# Nanobody variants against a Paenibacillus DDE superfamily endonuclease

A methionine projects from a helix at the centre of this site on the target, a DDE superfamily endonuclease from Paenibacillus. The binder is a 118-residue nanobody (VHH).

Target sequence: MLPAMSYVLRHSVTGEIAACLQKNNYDLDYYGIRQWDSEQEAQEQKAMFLEQIGHDDEHRWLVLHLDESRVKLGNVKLKNDPARRLIMHPEGTLEGRLP

Starting nanobody: EVQLVESGGGLVQPGRSLTLSCAASGFTVSSYAMGWYRQAPGKQRELVAAIGDGGTNYADSVKGRFTISRDNAKNSIYLQMNSLRPEDTALYYCAALNIKSNTAKTYWGQGTQVTVSS

Folding the sequences together gives this model.
Amino acid sequence: MLPAMSYVLRHSVTGEIAACLQKNNYDLDYYGIRQWDSEQEAQEQKAMFLEQIGHDDEHRWLVLHLDESRVKLGNVKLKNDPARRLIMHPEGTLEGRLP
Amino acid sequence: EVQLVESGGGLVQPGRSLTLSCAASGFTVSSYAMGWYRQAPGKQRELVAAIGDGGTNYADSVKGRFTISRDNAKNSIYLQMNSLRPEDTALYYCAALNIKSNTAKTYWGQGTQVTVSS
Repeated sequence: MLPAMSYVLRHSVTGEIAACLQKNNYDLDYYGIRQWDSEQEAQEQKAMFLEQIGHDDEHRWLVLHLDESRVKLGNVKLKNDPARRLIMHPEGTLEGRLP
Repeated sequence: EVQLVESGGGLVQPGRSLTLSCAASGFTVSSYAMGWYRQAPGKQRELVAAIGDGGTNYADSVKGRFTISRDNAKNSIYLQMNSLRPEDTALYYCAALNIKSNTAKTYWGQGTQVTVSS
């Protein structure tokens, strides 16, 4: 059981990876990709999560399995900036952008 | 300490209404994602309704009949269930999710039974 693999949400039209304000291990705010430990947990909690962060198109947000290195890269691309959005292009490339 | 206490379930005839209540303690309902889930015997637990800062979301099977609401002053959420059908029979759970936690956490109430007689 080597790498931690996370389940995240990707928008089926835009490719956006869902992120939110979270706390790090020092109880400080950071902006990063929302992760679940299992697909079942992600599917179960998806609707509550999306309504809390203001997305009204829940059916377009699909559960995606990402490895830890991809999640870390995505968080780097977000630059701890809540104004940024993380896009995963169809070929898998991650891009942080301002809207 | 997080607690969720559901109430308002019961036995009703088809076409009637019920209101479920969920009183929360140990957190402020406006700071968590909140929802109602249900589980019928032999089936998986399913989302019924969710409420958060962005609005509300409903399962297709209850849309137009059920309404979720939040009362921050009473630290509670509610589920208004109108036009009840036998297929709405289930154990109904209140759920809360802290989206700002480093780990996903869902808190569940004990559930309140709704039975719609055919």

All structures and outcomes here come from computation, with no affinity measured. Numbering is sequential along each chain, not by antibody convention.

That methionine, target Met48, lies against binder Ala33, Tyr37, Ala50 and Ala95. Among the binder's variable loops, CDR2 meets target Glu51 and Gln52, while CDR3 reaches target Lys23 and Arg34. Each variant is built on the current lead, initially the starting nanobody.

## 1. A33S+N102T

A33S+N102T in the binder: predicted to be a far poorer binder than the current lead. Binder Ala33 rests against target Met48 and Gln52, and binder Asn102 hydrogen-bonds to target Asn25 and the Lys23 backbone. The variant cannot be placed reliably. A hydroxyl may be costly to bury beside methionine, but neither mutation is isolated.

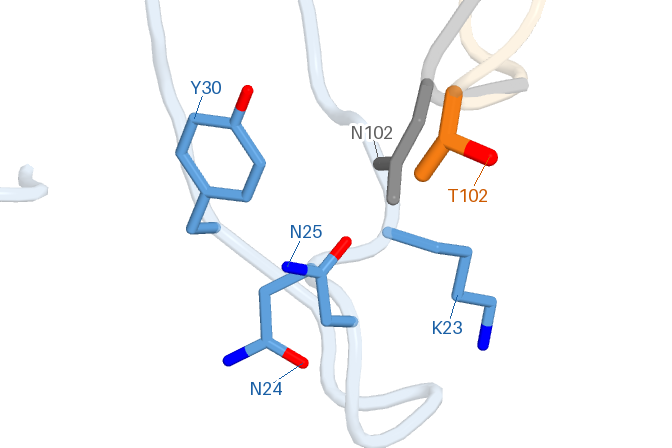
N102T overlaid on the earlier pose, with the old side chain gray, the new one orange, and target Lys23, Asn24, Asn25 and Tyr30 blue. Here and below, any dashes link polar atoms that lie close in one sampled model; the text counts only contacts that most of the models share.

## 2. I99W

Introduced into the current lead, I99W produces a predicted loss in binding. Ile99 in CDR3 sits against target Phe49 and Gln52 while its backbone hydrogen-bonds to target Arg34. No dependable binding geometry emerges with tryptophan, whose rings may be too large for this space.

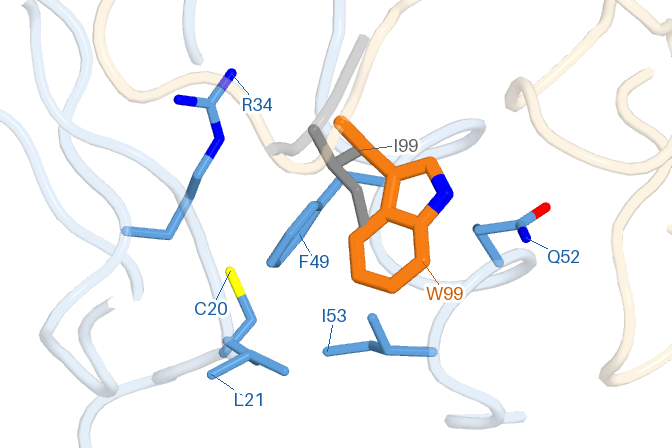
I99W with target Arg34, Phe49 and Gln52.

## 3. D53L+K100R

The model says D53L+K100R strengthens the interface. In CDR2, Leu53 gives up aspartate's side-chain hydrogen bond to target Gln52 but keeps the packing and backbone bond. In CDR3, Arg100 retains the backbone pairing with target Lys23 and adds a salt bridge to target Asp29, which may outweigh approaching that lysine's positive charge. Either mutation could be responsible, and both carry forward.

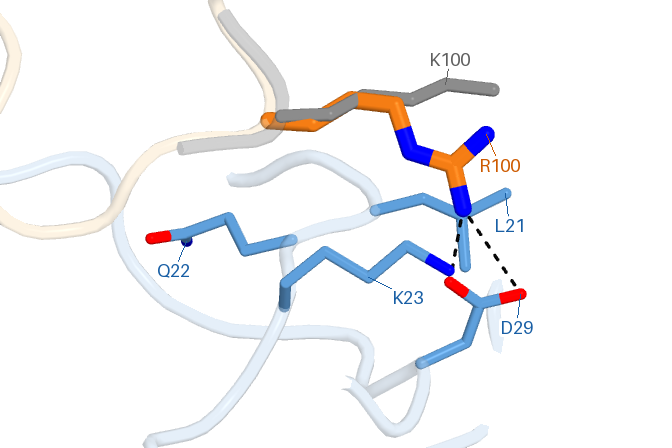
K100R with target Leu21, Gln22, Lys23 and Asp29.

## 4. N102T+A104G

N102T+A104G versus the current lead: predicted equivalent. In this lead, binder Asn102 only grazes target Gln22 and Lys23, and threonine is similarly loose. Binder Ala104 skims target Arg34 and Gln45, while glycine brushes only the arginine. These CDR3 mutations seem to exchange marginal contacts, and the lead stands.

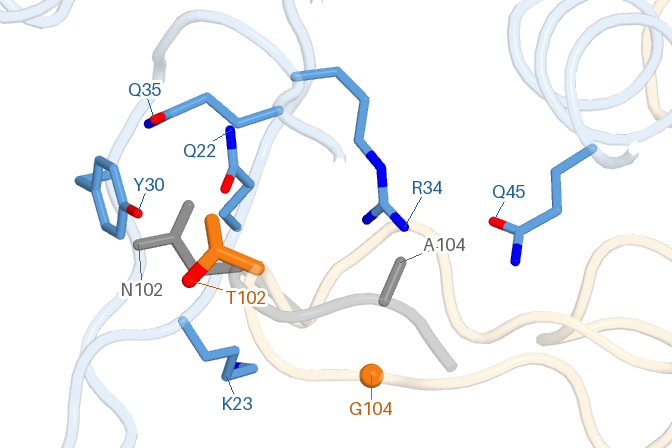
N102T+A104G with target Gln22, Tyr30, Arg34 and Gln45.

## 5. I99A+S101M

I99A+S101M is expected to make a much poorer binder than the current lead. Binder Ile99 and Ser101 both hold target Arg34 through backbone hydrogen bonds, and the variant has no trustworthy placement. Alanine probably gives up the packing on target Phe49, though methionine could also disturb CDR3.

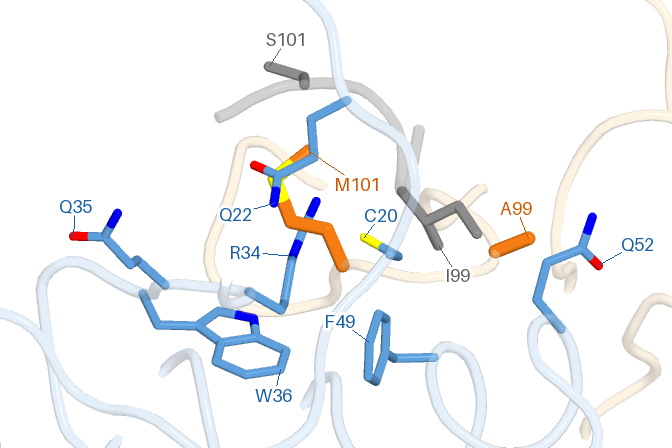
I99A+S101M overlaid on the earlier pose, with target Arg34, Phe49 and Gln52.

## 6. L53G+N57R

Introduced into the current lead, L53G+N57R lowers predicted binding. Binder Gly53 keeps the backbone bond to target Gln52 but loses leucine's packing. Further along CDR2, Arg57 still lies against target Glu51 and replaces asparagine's hydrogen bond to target Glu58 with a salt bridge. The new charge pair may not repay the lost packing and glycine's added flexibility.

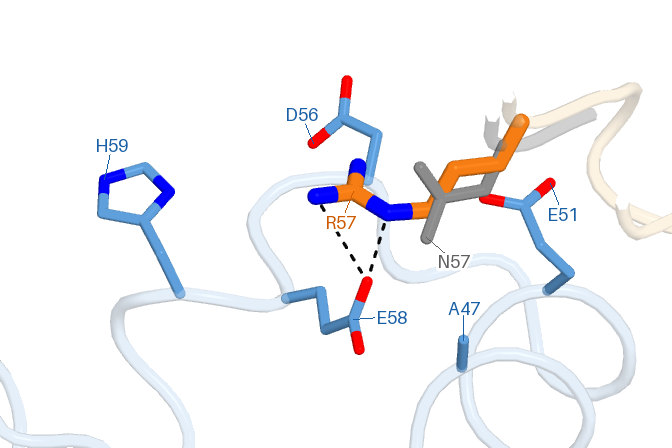
N57R with target Ala47, Glu51 and Glu58.

## 7. G52Y+I99L

The model says G52Y+I99L greatly weakens the interface, and it finds no reliable complex. Gly52 in CDR2 just reaches target Glu51 and Gln52, so tyrosine might crowd the helix. Binder Leu99 remains hydrophobic but branches differently from isoleucine, possibly fitting target Phe49 less well. The two effects cannot be separated.

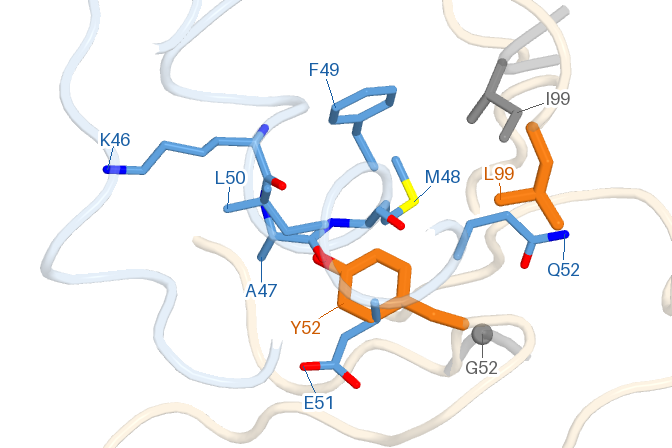
G52Y+I99L overlaid on the earlier pose, with target Phe49, Glu51 and Gln52.

## 8. G35Y+N57K

G35Y+N57K versus the current lead: predicted far worse. Gly35 in CDR1 lightly touches target Met48, and binder Asn57 contacts target Glu51 and Glu58. Lysine should suit those acidic neighbours, making a ring beside the methionine the likelier problem, although the variant's geometry is too uncertain to confirm this.

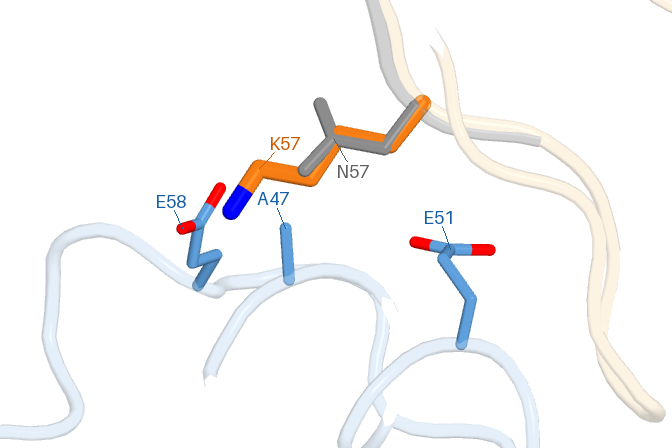
N57K overlaid on the earlier pose, with target Ala47, Glu51 and Glu58.

## 9. G35W+G54N

G35W+G54N in the binder: predicted to bind far more weakly than the current lead, with no settled arrangement on the target. Tryptophan again puts bulk near target Met48. Binder Gly54 pairs its backbone with that of target Glu51, so asparagine might separately distort that part of CDR2.

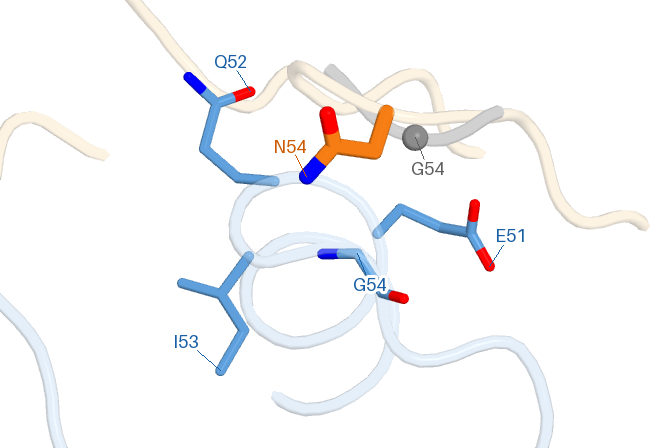
G54N overlaid on the earlier pose, with target Glu51, Gln52, Ile53 and Gly54.

## 10. G35W+T56K

Introduced into the current lead, G35W+T56K produces a large predicted loss in binding. Binder Thr56 bonds to target Glu51 through its backbone, and the variant's contacts are unresolved. Every aromatic replacement of binder Gly35 fares badly despite different partner mutations, suggesting that glycine leaves necessary room for target Met48.

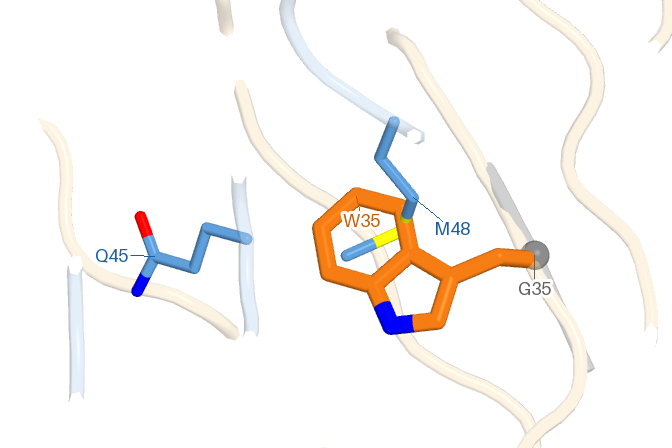
G35W overlaid on the earlier pose, with target Gln45 and Met48.

## 11. A33S+N98R

The model says A33S+N98R sharply weakens the interface, leaving no credible placement. Asn98 in CDR3 only brushes target Arg34, which an arginine could repel. The recurrence of A33S in a large loss also hints that target Met48 prefers a nonpolar neighbour, though serine is not tested alone.

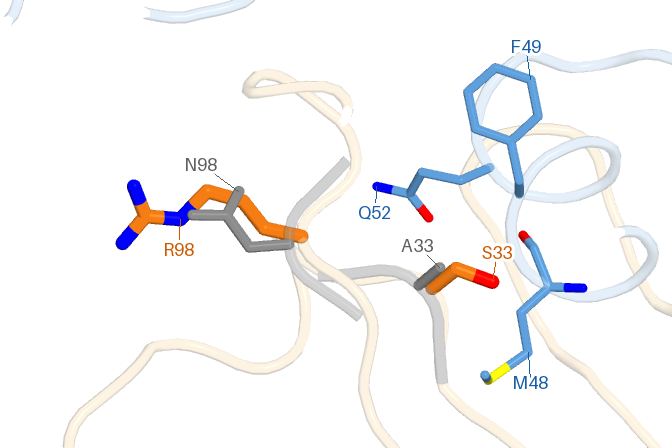
A33S+N98R overlaid on the earlier pose, with target Met48, Phe49 and Gln52.

## 12. Y32W+N102T

Y32W+N102T versus the current lead: predicted better. Trp32 in CDR1, like tyrosine, hardly meets target Gln52, but neighbouring binder Ser31 gains a backbone hydrogen bond to it. Binder Thr102 now rests against target Tyr30, replacing asparagine's glancing contacts. Tryptophan may adjust CDR1, and since N102T also appears in poorer and equivalent variants, its own contribution is unclear. Both mutations carry forward.

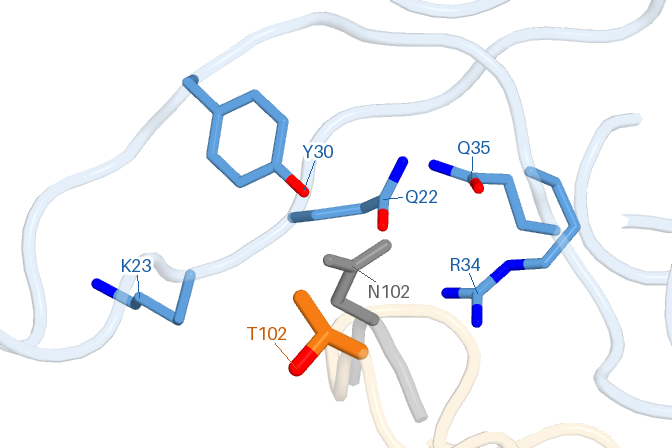
N102T with target Gln22, Lys23 and Tyr30.

## 13. A95I

A95I is predicted to make a far poorer binder than the current lead. Ala95, at the base of CDR3, touches target Met48 directly, and isoleucine yields no dependable complex. Both side chains are nonpolar, so this single mutation points to size as the likely limit.

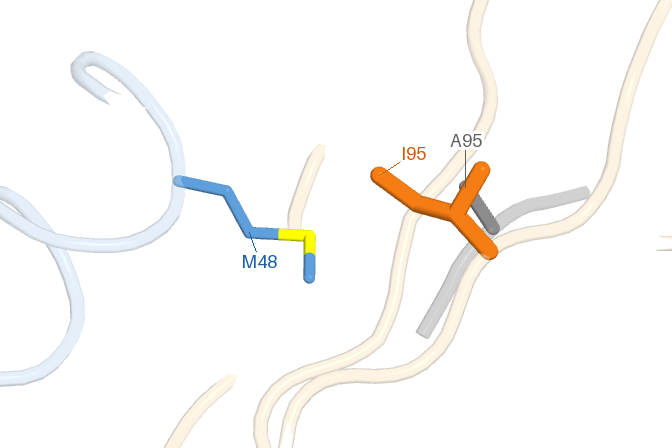
A95I with target Met48.

## 14. A104L

Introduced into the current lead, A104L produces a predicted gain in binding. Binder Ala104 has a backbone hydrogen bond to target Gln45 in this lead, and leucine trades it for packing against target Arg34 and Trp36. Binder Thr102 also gains hydrogen bonds to the target backbone at Lys23 and Asn24. Binder Tyr37 loses its packing on target Glu44, while the like charges of binder Arg100 and target Lys23 separate. Leucine plausibly covers nonpolar surface beyond alanine's reach and helps seat CDR3. It carries forward.

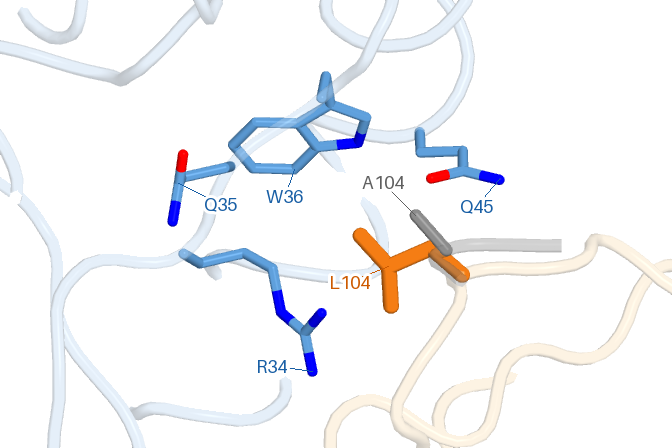
A104L with target Arg34, Gln35, Trp36 and Gln45.

## 15. W32N+L53D

The model says W32N+L53D greatly weakens the interface. Binder Asn32, like tryptophan, only skims target Gln52. Binder Asp53 loses leucine's packing on that glutamine and its backbone bonds to target Glu51 and Gln52, perhaps because the glutamate repels it. Binder Ala50 and Leu97 also lose packing along the helix, despite added contact at target Glu44, and binder Arg100 again nears the charge of target Lys23. Either mutation may drive this shift.

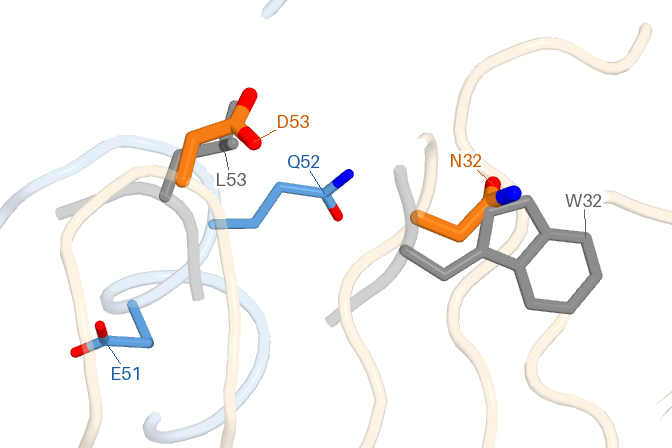
W32N+L53D with target Glu51 and Gln52.

## 16. L53I

L53I versus the current lead: predicted equivalent. Binder Ile53 preserves leucine's backbone bonds to target Glu51 and Gln52 and its packing on the glutamine. Branching appears to matter little here, and leucine stays.

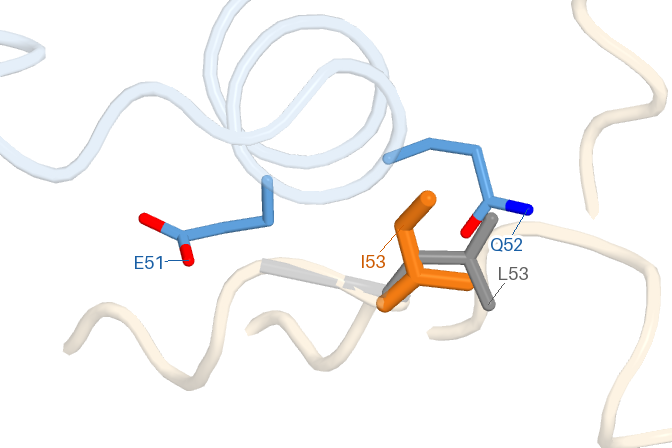
L53I with target Glu51 and Gln52.

## Final design

The best design is variant 14, carrying Y32W+D53L+K100R+N102T+A104L. It is predicted to bind far better than the start, with a confidently modelled interface.

Final sequence: EVQLVESGGGLVQPGRSLTLSCAASGFTVSSWAMGWYRQAPGKQRELVAAIGLGGTNYADSVKGRFTISRDNAKNSIYLQMNSLRPEDTALYYCAALNIRSTTLKTYWGQGTQVTVSS

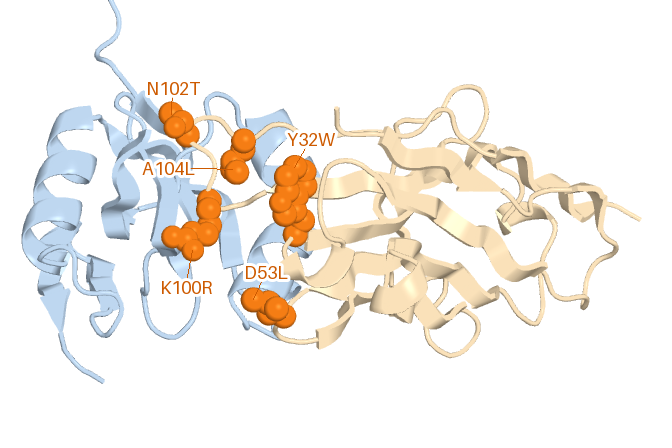
The final complex, with the target pale blue, the binder pale orange and side chains that differ from the start as orange spheres.

## What this target wants

The predictions favor a close, largely nonpolar fit around target Met48, with small residues at binder Ala33, Gly35, Ala50 and Ala95, flanked by Tyr37 and Leu97. The framework also holds target Glu44, through a salt bridge from binder Arg45 and packing from Trp108.

At target Glu51 and Gln52, they favor backbone hydrogen bonds from CDR1 and CDR2, with leucine or isoleucine at binder position 53. In CDR3, they favor Ile99 against target Phe49, Arg100 beside target Asp29, and Leu104 over target Arg34 and Trp36. Of the retained mutations, only A104L shows its benefit alone; the others, including binder Trp32 and Thr102, arrive in pairs.

The clearest things to avoid are added bulk at binder position 95 and tryptophan at 99. Paired mutations also caution against aromatics at binder positions 35 and 52, serine at 33, and glycine or aspartate at 53. Larger hydrophobic side chains are expected to help where they reach open target surface, while the space around the central methionine is best left uncrowded.